# Nanobody Substitutions Against a Bacterial DUF3067 Protein

The target is a bacterial DUF3067 domain-containing protein.

Target sequence: MTGQDLHQLLLSKWGRSYDIQVRRTQGKIFILIMWKYLEQASFPMNESEYLAHLDVVASYLNAWGGIEQVQRYLATTRERPRLGKAVSIPIDLGDRASEWMLENF

Starting nanobody, with each chain numbered sequentially: EVQLVESGGRLVRTGGSLRLSCAASGFIFGYYRMGWFRQAPGKEREVVAAIDPLLDDTWHADFVKGRFTISRDNAKNTVYLQMNSLKPEDTAVYYCAAAEPLRRFRLENAVYWGQGTQVTVSS

Structure prediction before any mutation:
Amino acid sequence: MTGQDLHQLLLSKWGRSYDIQVRRTQGKIFILIMWKYLEQASFPMNESEYLAHLDVVASYLNAWGGIEQVQRYLATTRERPRLGKAVSIPIDLGDRASEWMLENF
Amino acid sequence: EVQLVESGGRLVRTGGSLRLSCAASGFIFGYYRMGWFRQAPGKEREVVAAIDPLLDDTWHADFVKGRFTISRDNAKNTVYLQMNSLKPEDTAVYYCAAAEPLRRFRLENAVYWGQGTQVTVSS
């Protein structure tokens, strides 16, 4: 999966180029589909910067084995990002969770 | 072509401060764990600090804890090392490095290196 593929998943699901953030909370990884999107005039990234950012996210999803988990979640969720409420996709790292934690630097 | 270019190393007095910079190009900046190593004359290269650009997590070696702070600026593809309360034993060549994201930030896992910047701390 590339950032372009990830972009097409968002467009296919919601018709908007939503921003994506990644967060670790209590040792778990979440992919946050944010309510801000590329097509807004106030969006801080141009299209090239946005796609480069999605390439980074997609690269981590590839490394984590999270691609299918994101696809499955998007296929089933009925939620959409709204002001102040991202769509939060939990990523199960399985046996590799401890390897991602900073204490294992 | 991948490039990591360090800058900011110079001579400072004990107790002084420096900020090192590492400008990165030629690769996906947020994919790699980034960080700093140092090597004093006659010693092995040792890890100083590391940062995960995507998750903003940081790690610092015990010998610099509370004195050095790693940070990043994604808009500039740049990693920083703020060095405070410098001691003569901090005298070394400081190297910026990029390493695989699912591996510990260690010498053997670094895949890209800068040329180094000299930091000298006088008494």

All structures and outcomes here are a model's predictions, and none has been confirmed by measurement.

## 1. Y31F

Problem: What does Y31F in the binder's CDR1 do to the starting design, the first parent?

Solution: Computed binding goes down. The ring loses only its hydroxyl, but neither parent nor mutant docks reliably, so contacts cannot explain the difference.

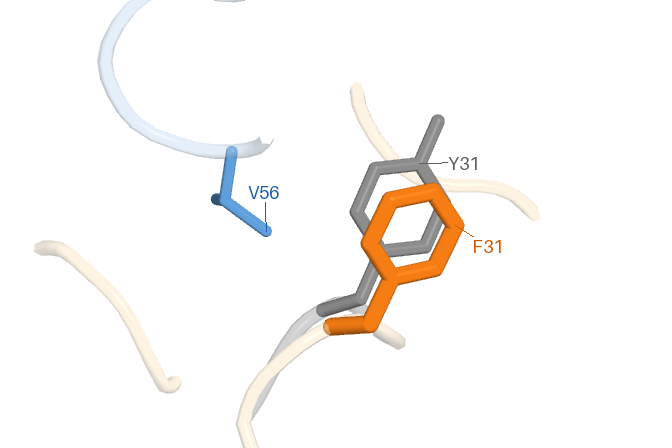
Y31F near target Val56, with the old binder overlaid on the new pose (old side chain gray, new orange, target blue). Each close-up shows one of several predicted models, with close polar atoms joined by dashes; the description keeps to bonds found in a majority of the models.

## 2. D57T

Problem: How does D57T in CDR2 fare?

Solution: It is predicted to be deleterious. Threonine removes a negative charge, which may matter, though neither design has a dependable pose to show why.

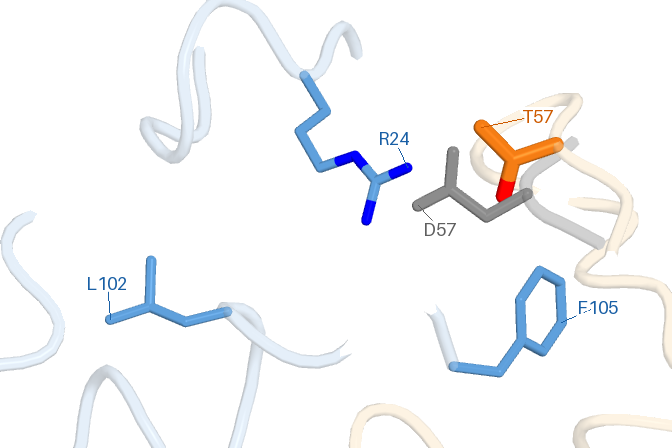
D57T with target Arg24, Leu102 and Phe105.

## 3. D57P and L102F

Problem: What follows from pairing D57P in CDR2 with L102F in CDR3?

Solution: Predicted affinity falls. Proline restricts the backbone and phenylalanine adds bulk, but the binder's placement remains uncertain and neither can be singled out.

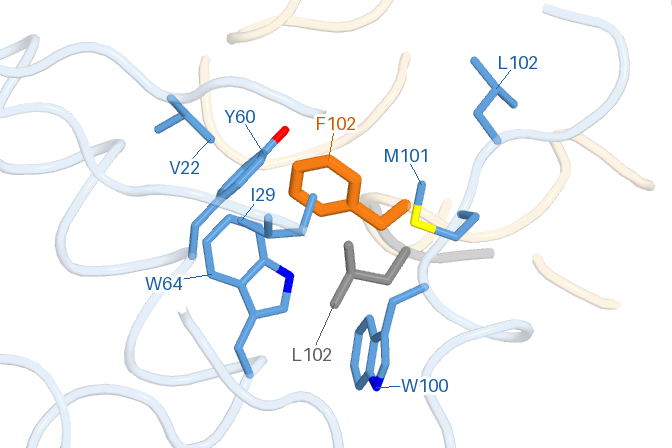
Binder L102F near target Tyr60, Trp64 and Trp100, with the old binder overlaid on the new pose.

## 4. G30R, D52K and L54M

Problem: How does G30R in CDR1 perform alongside D52K and L54M in CDR2?

Solution: Computed binding drops, and the starting design remains the parent. The loops become more positive and gain a flexible methionine, but no trustworthy pose links either change to the result.

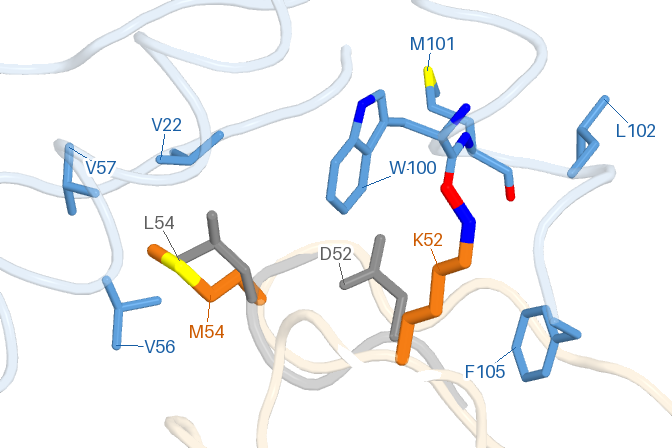
L54M and D52K with target residues including Val22, Val56, Trp100 and Phe105.

## 5. D56N and R103A

Problem: What happens with D56N in CDR2 and R103A in CDR3?

Solution: Predicted affinity rises sharply, and this mutant becomes the parent. The binder now takes a well-defined pose, although neither new residue holds a stable contact with the target. Removing two charges may help indirectly, perhaps through loop shape, but the two contributions cannot be separated.

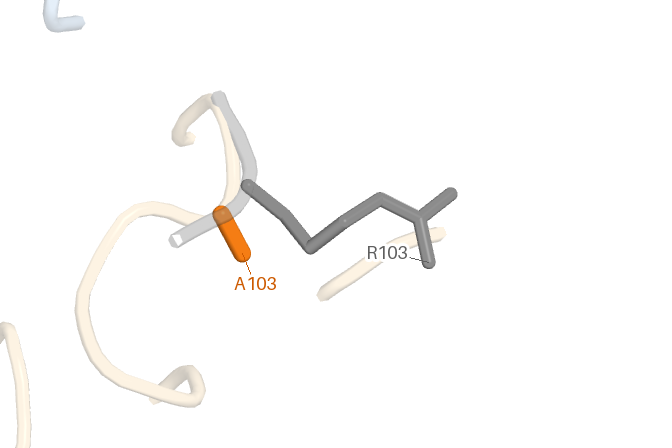
R103A, with the old binder overlaid on the new pose and no target residue close enough to draw.

## 6. A50G and L54Y

Problem: How does the new parent respond to A50G and L54Y, both in CDR2?

Solution: Computed binding goes down steeply. In the parent, Ala50 rests against target Phe105, and Leu54 nestles among target Val22, Val56, Val57 and Tyr60. The mutant has no reliable pose. Tyrosine may crowd that hydrophobic patch, while glycine gives up a methyl contact.

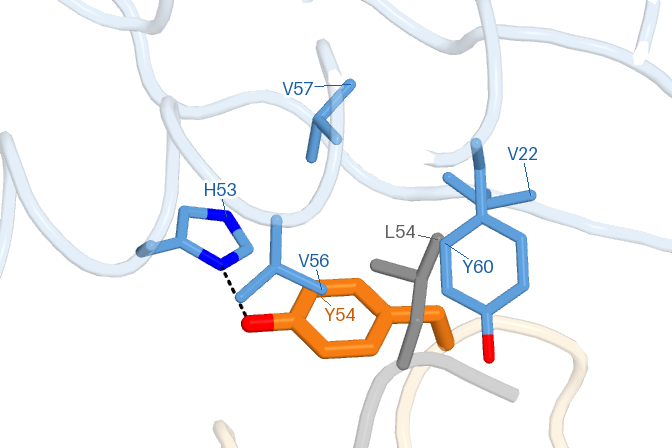
L54Y among target Val22, His53, Val56, Val57 and Tyr60.

## 7. R33Y and L54D

Problem: What is the effect of R33Y in CDR1 with L54D in CDR2?

Solution: The pair is predicted to be strongly deleterious. The parent's Arg33 hydrogen-bonds to the backbone of target Asn104 and lies against target Phe105, whereas the mutant cannot be placed with confidence. Burying aspartate among the target's valines is probably costly, though the tyrosine may also contribute.

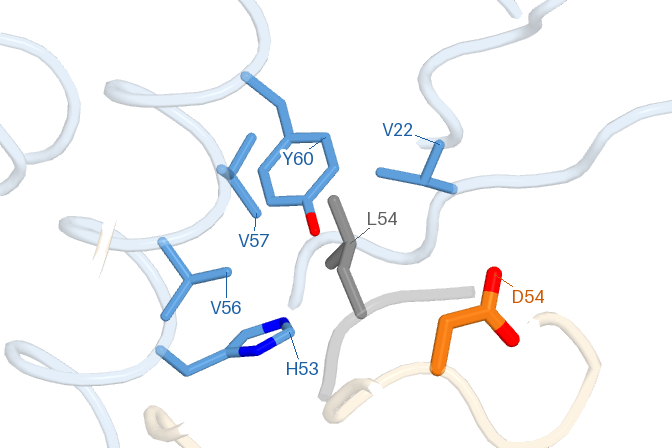
L54D overlaid on the parent's pose, near target Val22, Val56, Val57 and Tyr60.

## 8. R33L

Problem: What does R33L in CDR1 do by itself?

Solution: Computed binding goes up, and R33L is carried forward. Leucine loses arginine's hydrogen bond to target Asn104 and only grazes target Phe105. These contacts do not explain the gain, but they suggest that the bond is dispensable.

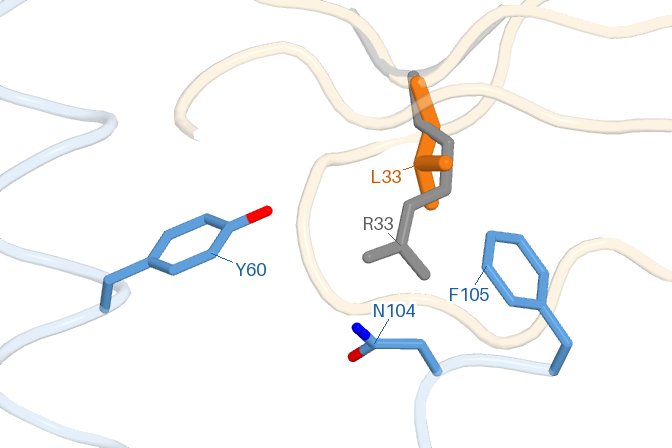
R33L beside target Tyr60, Asn104 and Phe105.

## 9. Y31R and D52L

Problem: How do Y31R in CDR1 and D52L in CDR2 affect this parent?

Solution: Predicted affinity falls a long way, and the pose becomes uncertain. Binder Tyr31 normally covers target Ala52 and Val56, while binder Asp52 hydrogen-bonds to target Tyr60. Arginine probably suits that nonpolar helix face poorly, and leucine's side chain cannot make the bond; either could account for the loss.

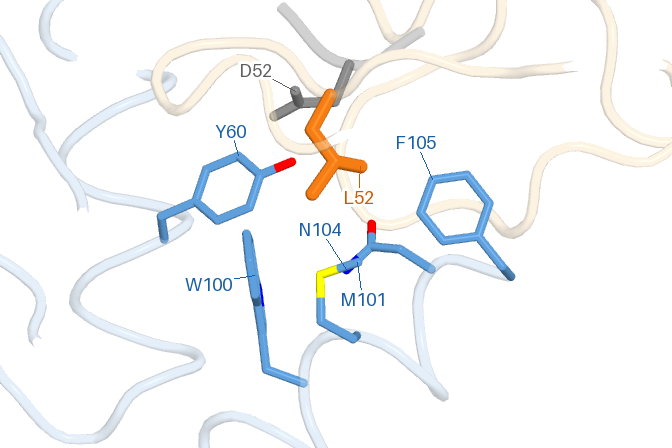
D52L with target Tyr60, Trp100, Met101, Asn104 and Phe105.

## 10. I28N and R104L

Problem: What results from I28N in CDR1 plus R104L in CDR3?

Solution: There is a large drop in computed binding. Binder Ile28 spans target Ser48, Glu49 and Ala52, but asparagine keeps only Ala52, which binder Tyr31 no longer reaches. At binder position 104, arginine's faint contacts with target Glu103, Asn104 and Phe105 give way to leucine packing against Asn104. A looser CDR1 grip on the helix is a plausible cause, though it is not isolated.

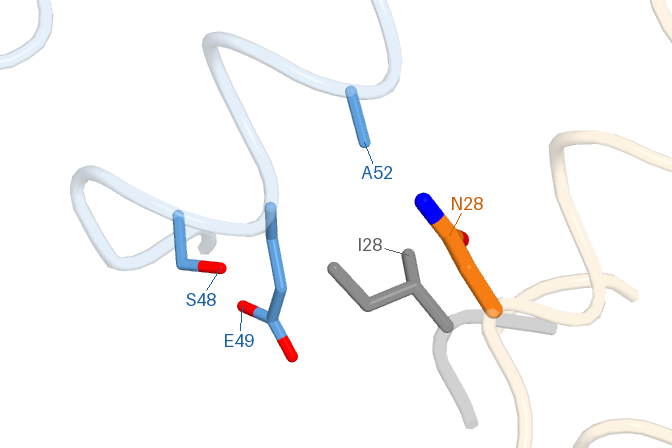
I28N against target Ser48, Glu49 and Ala52.

## 11. L55T

Problem: Does L55T in CDR2 alter the prediction?

Solution: It is predicted to be highly deleterious. Binder Leu55 sits against target Val22 and Trp64, and with threonine no convincing pose remains. The shorter, more polar side chain probably cannot cover these hydrophobic partners.

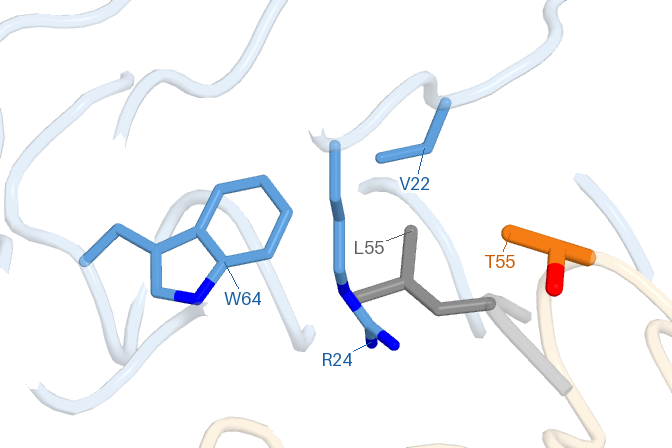
L55T near target Val22, Arg24 and Trp64.

## 12. L102S

Problem: How does a mutant with L102S in CDR3 compare with the parent?

Solution: Its predicted affinity is far lower. Binder Leu102 contacts target Ser59, Tyr60, Ala63 and Trp100, whereas serine merely brushes Ser59. Binder Asp52 picks up the target's own Leu102, and binder Pro101 meets target Val56, but these gains apparently cannot replace the lost hydrophobic packing.

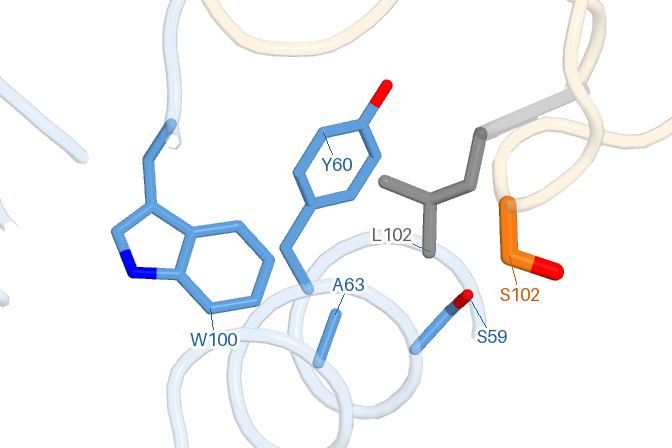
Binder L102S with target Ser59, Tyr60, Ala63 and Trp100.

## 13. L54F

Problem: What happens when L54F in CDR2 is the only substitution?

Solution: Computed binding goes down markedly. Leucine's fit among target Val22, Val56, Val57 and Tyr60 gives way to an unresolved pose. Phenylalanine is also hydrophobic, so size and shape seem to matter here, consistent with the earlier mutant carrying tyrosine.

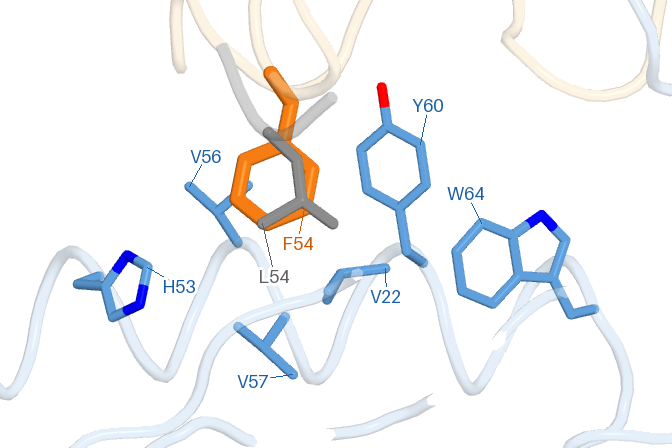
L54F among target residues including Val22, Val56, Val57, Tyr60 and Trp64.

## 14. D52G, D57S and A103R

Problem: What comes of combining D52G and D57S in CDR2 with A103R in CDR3?

Solution: Predicted affinity falls heavily. Binder position 52 loses its hydrogen bond to target Tyr60, and position 57 its salt bridge to target Arg24. Glycine only skims target Leu102, serine skims target Leu102 and Glu103, and the restored arginine finds no lasting partner where alanine lightly touches target Asn104. The lost polar pairings are a likely cause, but reversing R103A may matter too.

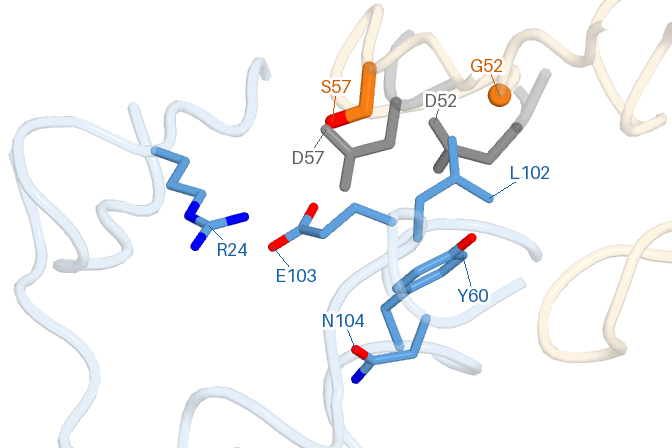
D57S and D52G with target Arg24, Tyr60, Leu102, Glu103 and Asn104.

## 15. I28N and Y31L

Problem: How does I28N fare with Y31L, its CDR1 neighbor?

Solution: Together they are predicted to be severely deleterious. The parent's Ile28 and Tyr31 cover target Ser48, Glu49, Ala52 and Val56, while the mutant lacks a dependable pose. Both mutants carrying I28N do badly, suggesting that this helix prefers isoleucine, although I28N is never tested alone.

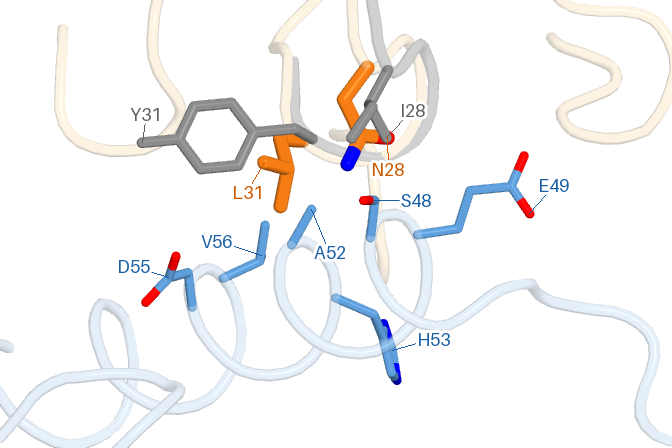
Y31L and I28N overlaid on the parent's pose, near target Ser48, Glu49, Ala52 and Val56.

## 16. L33K, W59F and F105M

Problem: What is the joint effect of L33K in CDR1, W59F in CDR2 and F105M in CDR3?

Solution: Computed binding goes up, making this mutant the parent. Unlike leucine, binder Lys33 hydrogen-bonds to the backbone of target Asn104 and settles against target Phe105. Binder Phe59 keeps tryptophan's contact with that ring, while binder Met105 touches it less than the phenylalanine it replaces. Binder Asp57 and Arg104 now also press on the ring, and binder Pro101 reaches target Val56. Repacking around target Phe105 may explain the gain, but no single substitution can claim it.

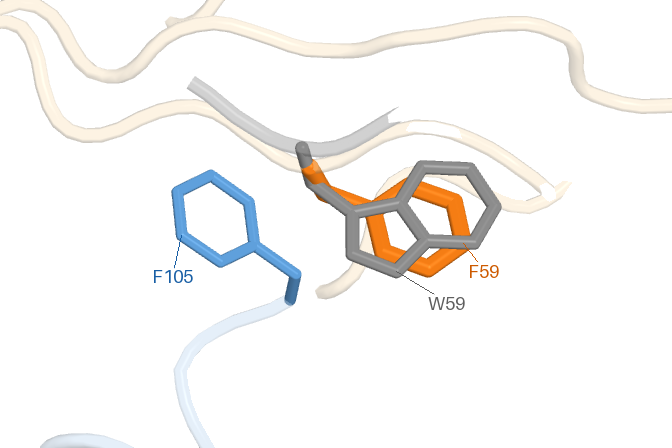
W59F beside target Phe105.

## What the target wants

Mutant 16 is the best design overall, with far higher predicted affinity than the start. It carries R33K, D56N, W59F, R103A and F105M.

Final sequence: EVQLVESGGRLVRTGGSLRLSCAASGFIFGYYKMGWFRQAPGKEREVVAAIDPLLNDTFHADFVKGRFTISRDNAKNTVYLQMNSLKPEDTAVYYCAAAEPLARMRLENAVYWGQGTQVTVSS

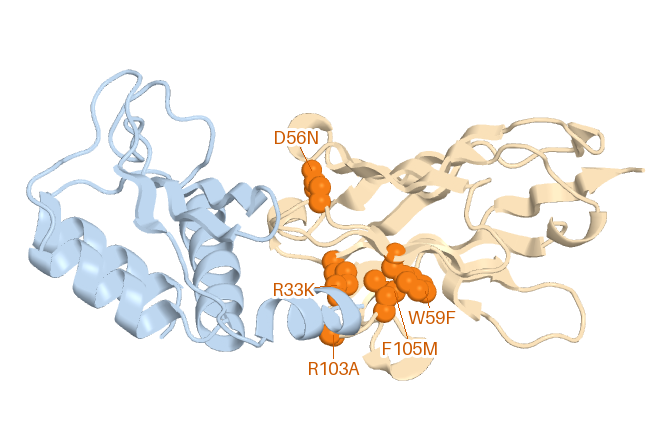
The final complex, with the target pale blue, the binder pale orange and side chains that differ from the start as orange spheres.

The predictions favor a hydrophobic core of three binder leucines: Leu54 against target Val22, Val56, Val57 and Tyr60; Leu55 against target Val22 and Trp64; and Leu102 against target Ser59, Tyr60 and Trp100. Single substitutions support each. Combined substitutions, which are weaker evidence, support binder Ile28 and Tyr31 along the target helix, and binder Asp52 and Asp57 as partners for target Tyr60 and Arg24.

In the best model, binder Lys33, Ala50 and Phe59 help surround target Phe105, and binder Arg104 forms a salt bridge with target Glu103. Leucine also serves at binder position 33, and uncharged Asn56 and Ala103 are favored as a pair.

The predictions disfavor aromatic or charged residues at binder position 54, small polar ones at 55 and 102, and combinations that strip away the CDR1 packing or the two aspartates' pairings.